# Shaping a nanobody against a bacterial dehydratase

The target is 4a-hydroxytetrahydrobiopterin dehydratase, an enzyme from a Chloroflexota bacterium. Its binding site is mostly helical and mixes acidic side chains with greasy ones. The binder is a 126-residue nanobody, numbered sequentially along the chain rather than by an antibody scheme.

Target sequence: MSDVLLDHDQVRALLDEAGLTAWKVVENALERTFATEGWPTSLLLTNAIGYICEAAWHHADIHVSYNRVVVHLTTHSAGGITMKDVELARKIEEITMWRPAEGAALSGIQRPFVS

Starting nanobody: QVQLVESGGGSVQAGGSLRLSCAASGNNVYNYRLGWFRQAPGKEREGVAALSLLLGNTYYADSVKGRFTVSLDNAKNTVYLQMNSLKPEDTALYYCAALRLASIKRRDKFDGYDYWGQGTQVTVSA

Here is the predicted structure of the unmutated complex.
């Protein structure tokens, strides 16, 4: 099985296609920096991302700070960014940034959370 | 490699509806951006609608927005174009096209398609 390496123009076009405006190309990885409201939120977010990565069988480098979680996605066997990284980035964003719809039975968190 | 075969074209009176189908074979449509294009006699081919299942986005030309809906049945490896409130100016040969997601380089949703069907005729009478 071979993973096709994407050049940076292709990666930027795919991020735009997927609406992943908070993700950017840094060196040979996709990077997302999450702001959090403190250490408990940073740990919760990290666990959620870890769960998603394990389910996808493709793993991130995650740096956890008091009020910040930084995620890097790359495909080491290809030496850069592949469709695996883009697909996983979209799923991470979808799940971590999900909030209940306005007017739904779930009210959602009523204070700053993750951004 | 993916092969595309359109069907569902025909004649209809203005205000009517048609549903076009694009059956794909040789590869799963999940890995592609799928597009519908049309070409009226004497005019250049134009993009109508596009969909990327993996990346979750749907796009429409302004001239069809609100009237046409693109959708996908991944189990049948088939893309659909539901055309409502048809007008005589919608008369054209309609094509299905595909572009591998890994080959995308440009933001224009109707540029760079590599695989094309043969087309199916839609005729809308006044």
């Amino acid at each position: 099985m071979s993973d096709v390496l994407l050049d940076h123009d292709q990666v930027r076009a795919l991020l735009d296609e997927a609406g992943l405006t908070a993700w950017k190309v840094v060196e040979n990885a996709l990077e997302r920096t999450f702001a959090t409201e403190g250490w408990p939120t940073s740990l919760l977010l990290t666990n959620a991302i870890g769960y998603i990565c394990e389910a996808a069988w493709h793993h991130a480098d995650i740096h956890v700070s008091y009020n910040r979680v930084v995620v890097h996605l790359t495909t080491h066997s290809a030496g850069g960014i592949t469709m695996k990284d883009v697909e996983l980035a979209r799923k991470i964003e979808e799940i971590t940034m999900w909030r209940p719809a306005e007017g739904a039975a779930l009210s959602g968190i009523q204070r700053p959370f993750v951004s | 490699q993916v092969q595309l075969v359109e069907s569902g074209g025909g004649s209809v009176q203005a205000g009517g509806s048609l549903r076009l189908s694009c059956a794909a074979s040789g590869n799963n449509v999940y890995n592609y951006r799928l597009g519908w294009f049309r070409q009226a006699p004497g005019k250049e081919r134009e993009g109508v609608a596009a969909l990327s299942l993996l990346l979750g986005n749907t796009y429409y030309a302004d001239s069809v927005k609100g009237r046409f809906t693109v959708s996908l049945d991944n189990a049948k490896n088939t893309v659909y174009l539901q055309m409502n409130s048809l007008k005589p100016e919608d008369t054209a040969l309609y094509y299905c096209a595909a572009l591998r997601l890994a080959s995308i380089k440009r933001r224009d949703k109707f540029d760079g398609y590599d695989y094309w069907g043969q087309g199916t005729q839609v005729t809308v009478s006044a």

All the structures and binding outcomes here come from computer prediction, with none measured in a lab.

At the start, the nanobody's Arg33 in CDR1, Ser52, Leu55 and Asn57 in CDR2, and Lys109 in CDR3 gather around the target's Glu17. Other CDR3 residues follow the target's helix from Gln10 to Asp16, while the nanobody's Leu54 rests on target Glu87. Every swap is made in the nanobody, and each mutant is compared with the parent sequence, meaning the best design so far.

## 1. Tyr59 to Arg

With Tyr59 changed to Arg, the mutant is predicted to bind about as well as the parent sequence. Neither side chain at this CDR2 position keeps steady contact with the target, so the added positive charge finds no lasting partner. Elsewhere, the nanobody's Lys109 loses its salt bridge to target Asp16. The swap is dropped.

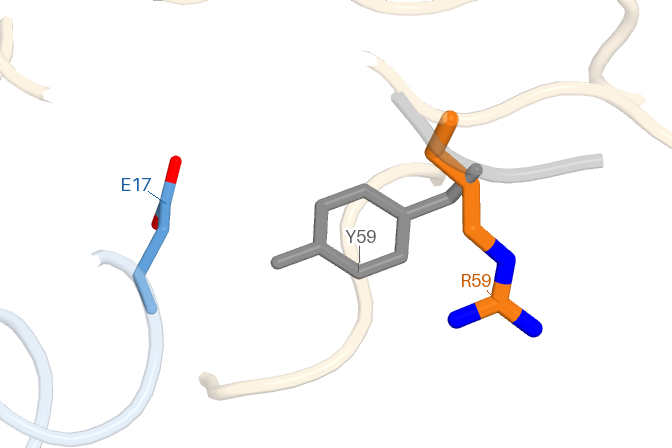
Tyr59 to Arg near target Glu17, with the old side chain in gray, the new one in orange and the target in blue. In every panel, a dashed line is a polar contact in that particular model; the description keeps to bonds found in a majority of the models.

## 2. Ala102 to Asn

Swapping Ala102 to Asn puts the mutant behind in the prediction. This CDR3 alanine makes a backbone hydrogen bond with the target's Gln10, whereas the Asn mutant cannot be placed reliably. A larger, polar side chain may be awkward beside the target's greasy Leu6 and Met83. Alanine stays.

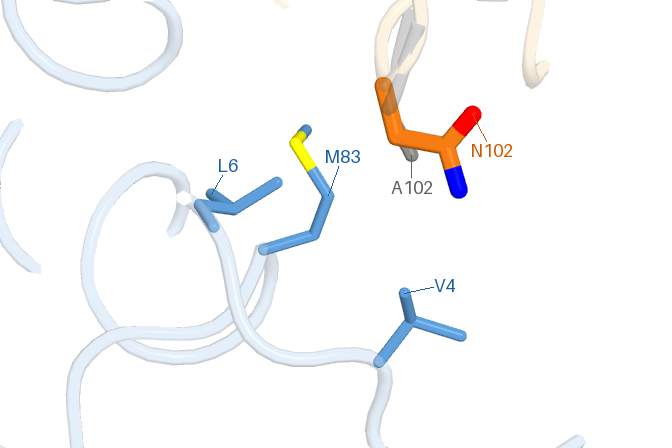
Ala102 to Asn, with target Val4, Leu6 and Met83.

## 3. Ser52 to Arg

The Ser52 to Arg mutant is predicted to bind far worse. Ser52, in CDR2, sits against the target's Glu17, and with arginine there is no dependable pose. Opposite charges look attractive on paper, but this glutamate is already surrounded, and a long side chain probably lacks room. The parent sequence keeps its serine.

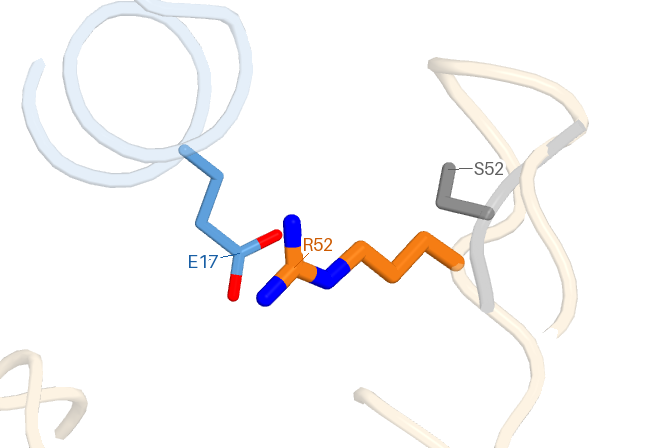
Ser52 to Arg, next to target Glu17.

## 4. Leu55 to Gln and Ile104 to Asn

Together, Leu55 to Gln and Ile104 to Asn come out far behind in the prediction. In the parent sequence, Leu55 lies against target Glu17 and Ala18 and makes a backbone hydrogen bond with target Arg90, while Ile104 covers target Ala13 and Leu14.

The mutant's position on the target is uncertain. Trading two hydrophobic side chains for amides plausibly spoils the packing, though the blame cannot be divided between them. Both swaps are discarded.

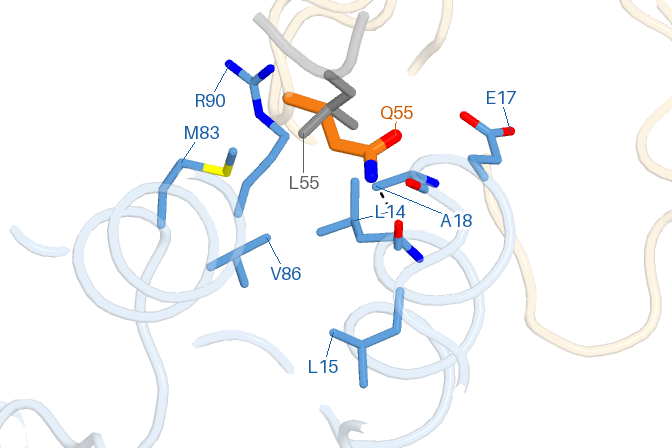
Leu55 to Gln, among target Leu14, Leu15, Glu17, Ala18, Met83, Val86 and Arg90.

## 5. Leu54 to Val and Tyr59 to Asp

Pairing Leu54 to Val with Tyr59 to Asp leaves predicted binding about level. The shorter valine still meets the target's Glu87. Asp59 brings a negative charge close to target Glu17, where tyrosine had no steady contact, and the nanobody's Asn57 gains a hydrogen bond to that glutamate. Gains and costs may cancel, or all may be small. Neither swap is kept.

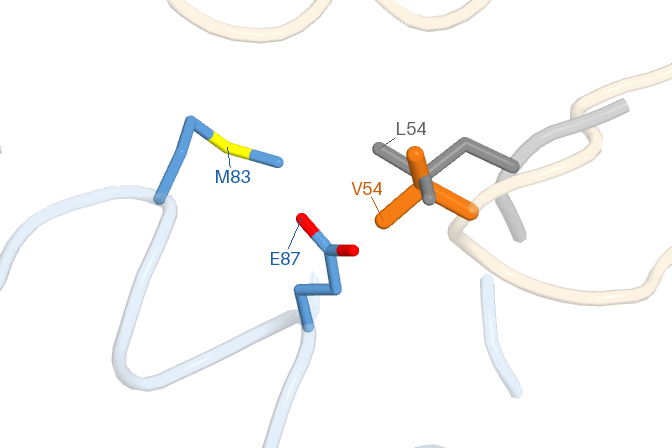
Leu54 to Val, beside target Met83 and Glu87.

## 6. Tyr59 to Glu

Tyr59 to Glu is predicted to bind better. Like the tyrosine, Glu59 has no steady contact with the target, so its own contacts do not explain the gain.

The differences lie elsewhere. The nanobody's Tyr30 gains a hydrogen bond to target Glu87, its Leu54 reaches target Met83, and its Leu55 meets target Leu14. Meanwhile its Lys109 gives up salt bridges to target Asp16 and Glu17. The nanobody may be settling a little differently on the site. This mutant becomes the parent sequence.

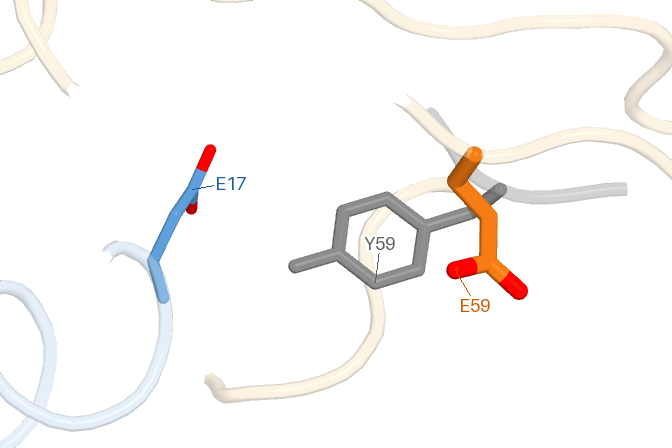
Tyr59 to Glu, shown with target Glu17.

## 7. Ile104 to Val

Trimming Ile104 to Val comes out ahead in the prediction. Valine keeps this CDR3 position's hydrophobic contact with the target's Leu14 and adds a backbone hydrogen bond with target Gln10. Being one carbon smaller may let the loop sit more snugly.

The nanobody's Leu101 now touches target Leu14 as its Leu55 lets go, and a hydrogen bond to target Glu17 passes from the nanobody's Asn57 to its Ser52. Val104 is carried forward.

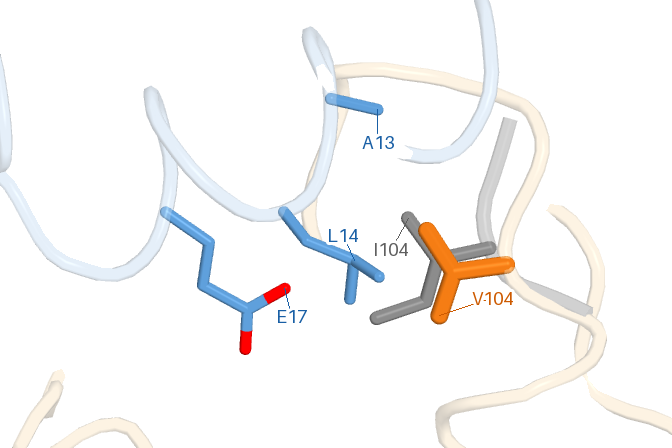
Ile104 to Val, facing target Ala13, Leu14 and Glu17.

## 8. Leu54 to Met

Changing Leu54 to Met gives a mutant predicted to bind better. Both side chains rest on the target's Met83 and Glu87, and both residues make a backbone hydrogen bond with target Arg90. The one addition is that the nanobody's Tyr30 now nestles against that same glutamate. Methionine's flexible, unbranched chain may follow the helix surface more closely. Met54 joins the parent sequence.

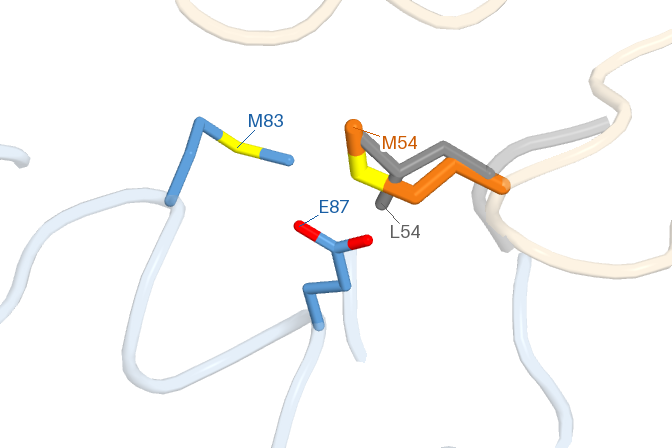
Leu54 to Met, against target Met83 and Glu87.

## 9. Ala102 to Tyr

With Ala102 swapped to Tyr, the mutant falls far behind in the prediction. The ring reaches the target's Leu6 and Met83, but the backbone hydrogen bonds from nanobody positions 102 and 104 to target Gln10 both disappear, as does contact between the nanobody's Arg107 and target Ala13.

CDR2 picks up contacts, Leu55 with target Arg90 and Asn57 with target Ala18, which apparently do not compensate. In this parent sequence, the ring may nudge CDR3 out of place. The swap is set aside.

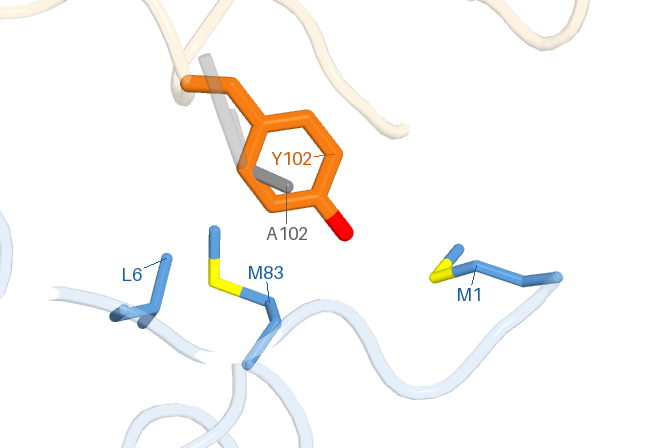
Ala102 to Tyr, with target Met1, Leu6 and Met83.

## 10. Arg33 to Lys and Leu101 to Gly

The mutant carrying Arg33 to Lys and Leu101 to Gly is predicted to bind much worse. Arg33 had a salt bridge to the target's Glu17, and Leu101 leaned on target Met83; now no trustworthy complex emerges. Lysine keeps the charge but has less reach and fewer hydrogen-bond donors, while glycine removes a hydrophobic side chain and loosens CDR3. Either could be responsible, and neither is kept.

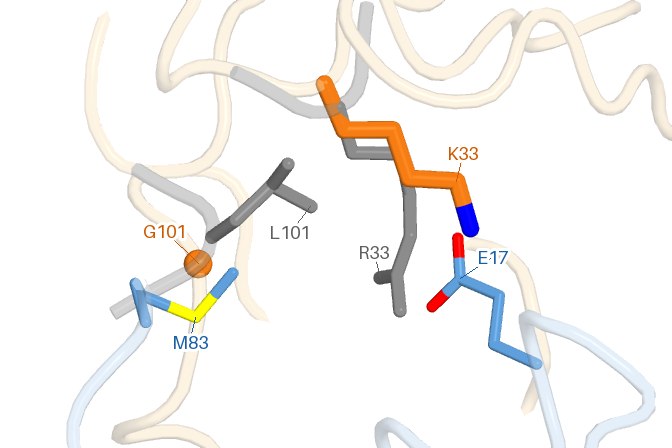
Arg33 to Lys and Leu101 to Gly, overlaid on the parent's pose with target Glu17 and Met83.

## 11. Asn57 to Ser and Lys105 to Arg

Asn57 to Ser, combined with Lys105 to Arg, comes out ahead in the prediction. Asn57 hydrogen-bonded to the backbone of target Glu17, and serine still bonds to and rests against that residue. Lys105 only grazed target Gln10 and Ala13, whereas arginine lies along that glutamine and forms a salt bridge with target Asp7.

The nanobody loses hydrogen bonds from Ser52 to target Glu17 and from Val104 to target Gln10, plus Arg107's contact with target Ala13. The new salt bridge is a tempting explanation, but neither swap is tested alone. Both enter the parent sequence.

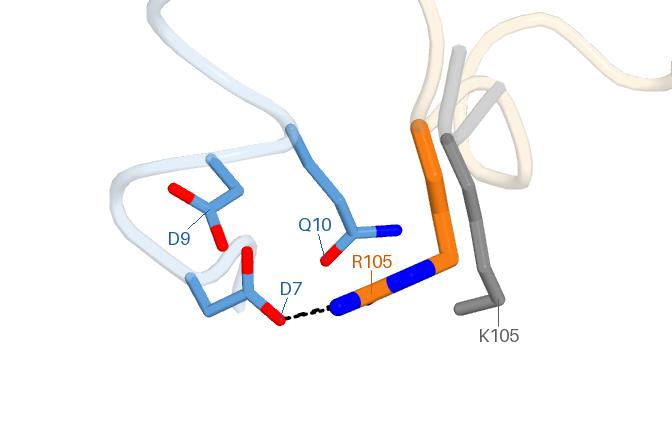
Lys105 to Arg, near target Asp7, Asp9 and Gln10.

## 12. Ser103 to Leu

Ser103 to Leu makes no real difference to predicted binding. Either side chain at this CDR3 position only brushes the target's Gln10, so the extra hydrophobic surface seems to have little to cover. Serine remains.

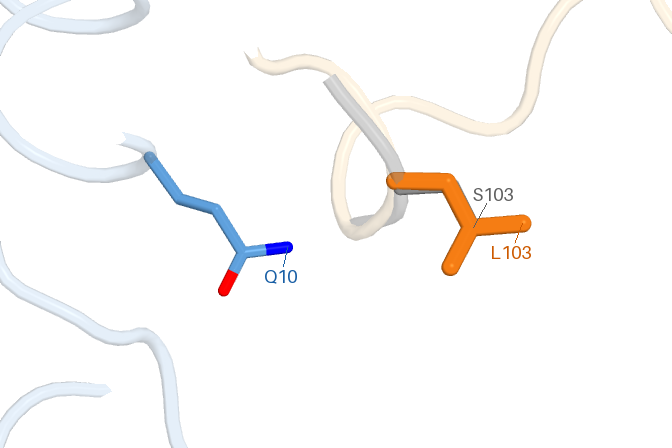
Ser103 to Leu, beside target Gln10.

## 13. Leu55 to Arg

Replacing Leu55 with Arg leaves the mutant far behind in the prediction. Leucine fits against the target's Glu17 and Ala18, but the Arg mutant has no convincing docked position. The spot is partly hydrophobic and lies near target Arg90, so a long, positive side chain is probably a poor match. Leucine is retained.

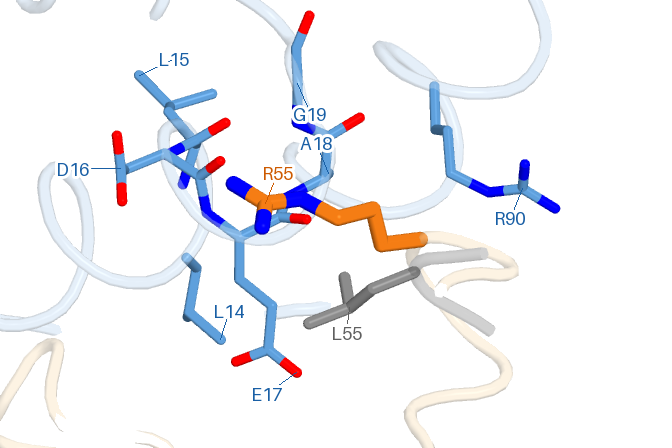
Leu55 to Arg, overlaid on the parent's pose with target Leu14 through Gly19 and Arg90.

## 14. Ala102 to Tyr and Lys109 to Leu

Ala102 to Tyr plus Lys109 to Leu is predicted to bind about the same as the parent sequence. This time Tyr102 touches the target's Val4 and preserves the backbone hydrogen bond with target Gln10. Leu109 lies against target Glu17 just as the lysine does, with no salt bridge there to lose.

Tyrosine fares differently than in mutant 9, but the parent sequence has also changed, so Leu109 cannot be credited with a rescue. Neither swap is adopted.

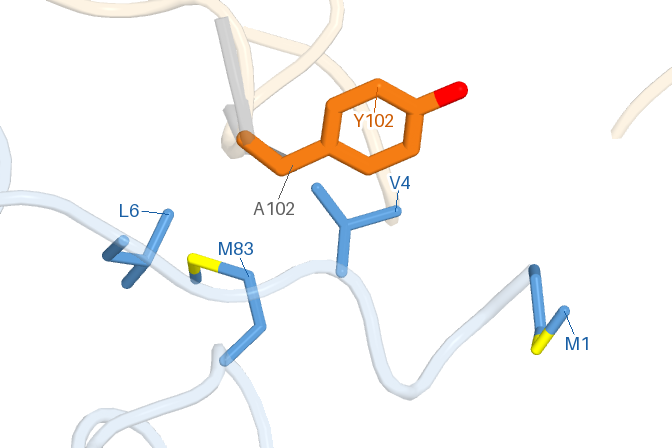
Ala102 to Tyr, among target Met1, Val4, Leu6 and Met83.

## 15. Ala102 to Phe

The Ala102 to Phe mutant is predicted to bind worse. Its ring reaches the target's Met1 and Met83, and the backbone hydrogen bond with target Gln10 survives. These contacts do not account for the decline, but they show that touching more of the target is no guarantee of a better prediction. Alanine stays.

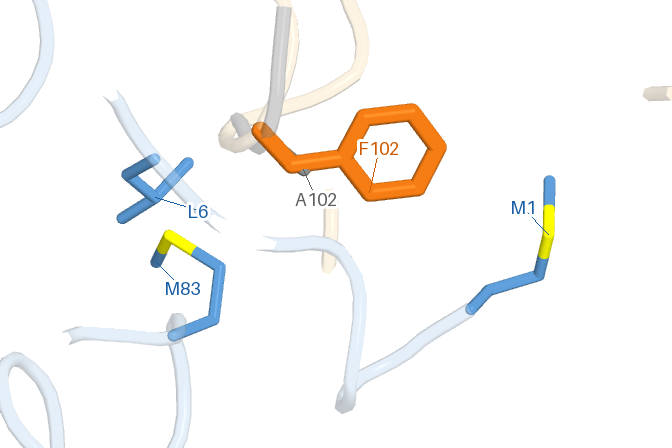
Ala102 to Phe, with target Met1, Leu6 and Met83.

## What this target wants

The best design overall is mutant 11, which carries Leu54 to Met, Asn57 to Ser, Tyr59 to Glu, Ile104 to Val and Lys105 to Arg. It is predicted to bind far better than the starting nanobody, with a confidently modelled interface.

Final nanobody: QVQLVESGGGSVQAGGSLRLSCAASGNNVYNYRLGWFRQAPGKEREGVAALSLMLGSTEYADSVKGRFTVSLDNAKNTVYLQMNSLKPEDTALYYCAALRLASVRRRDKFDGYDYWGQGTQVTVSA

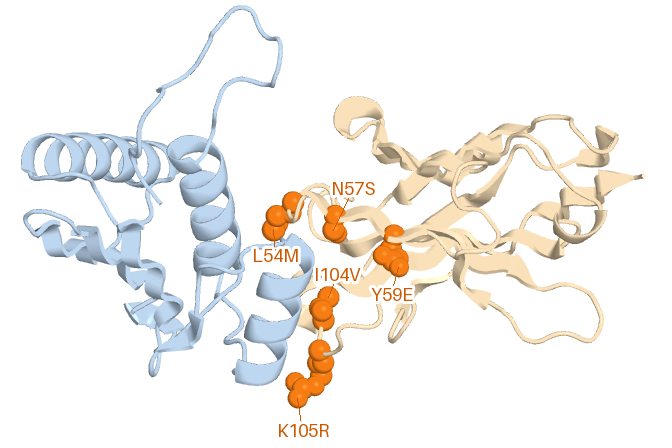
The final complex, with the target in pale blue, the nanobody in pale orange and side chains that differ from the start as orange spheres.

The predictions favor a close fit around the target's Glu17, with the nanobody's Arg33 supplying a salt bridge, Leu55 supplying hydrophobic packing, and small serines at 52 and 57. Target Leu14 and Met83 suit nonpolar partners: a compact Val104, a flexible Met54 and Leu101. Around these, the nanobody's Tyr30 hydrogen-bonds to target Glu87, and its Arg105 and Arg107 pair with target Asp7 and Asp16. Glutamate is favored at nanobody position 59, for reasons that remain unclear.

Nanobody position 102, whose backbone bonds with target Gln10, is best left as alanine, since no larger replacement comes out ahead. The predictions also argue against arginine at 52 or 55, against making 55 and 104 polar together, and against giving up Arg33 and Leu101 together. On this acidic site, added positive charge appears useful only where it has both room and a partner.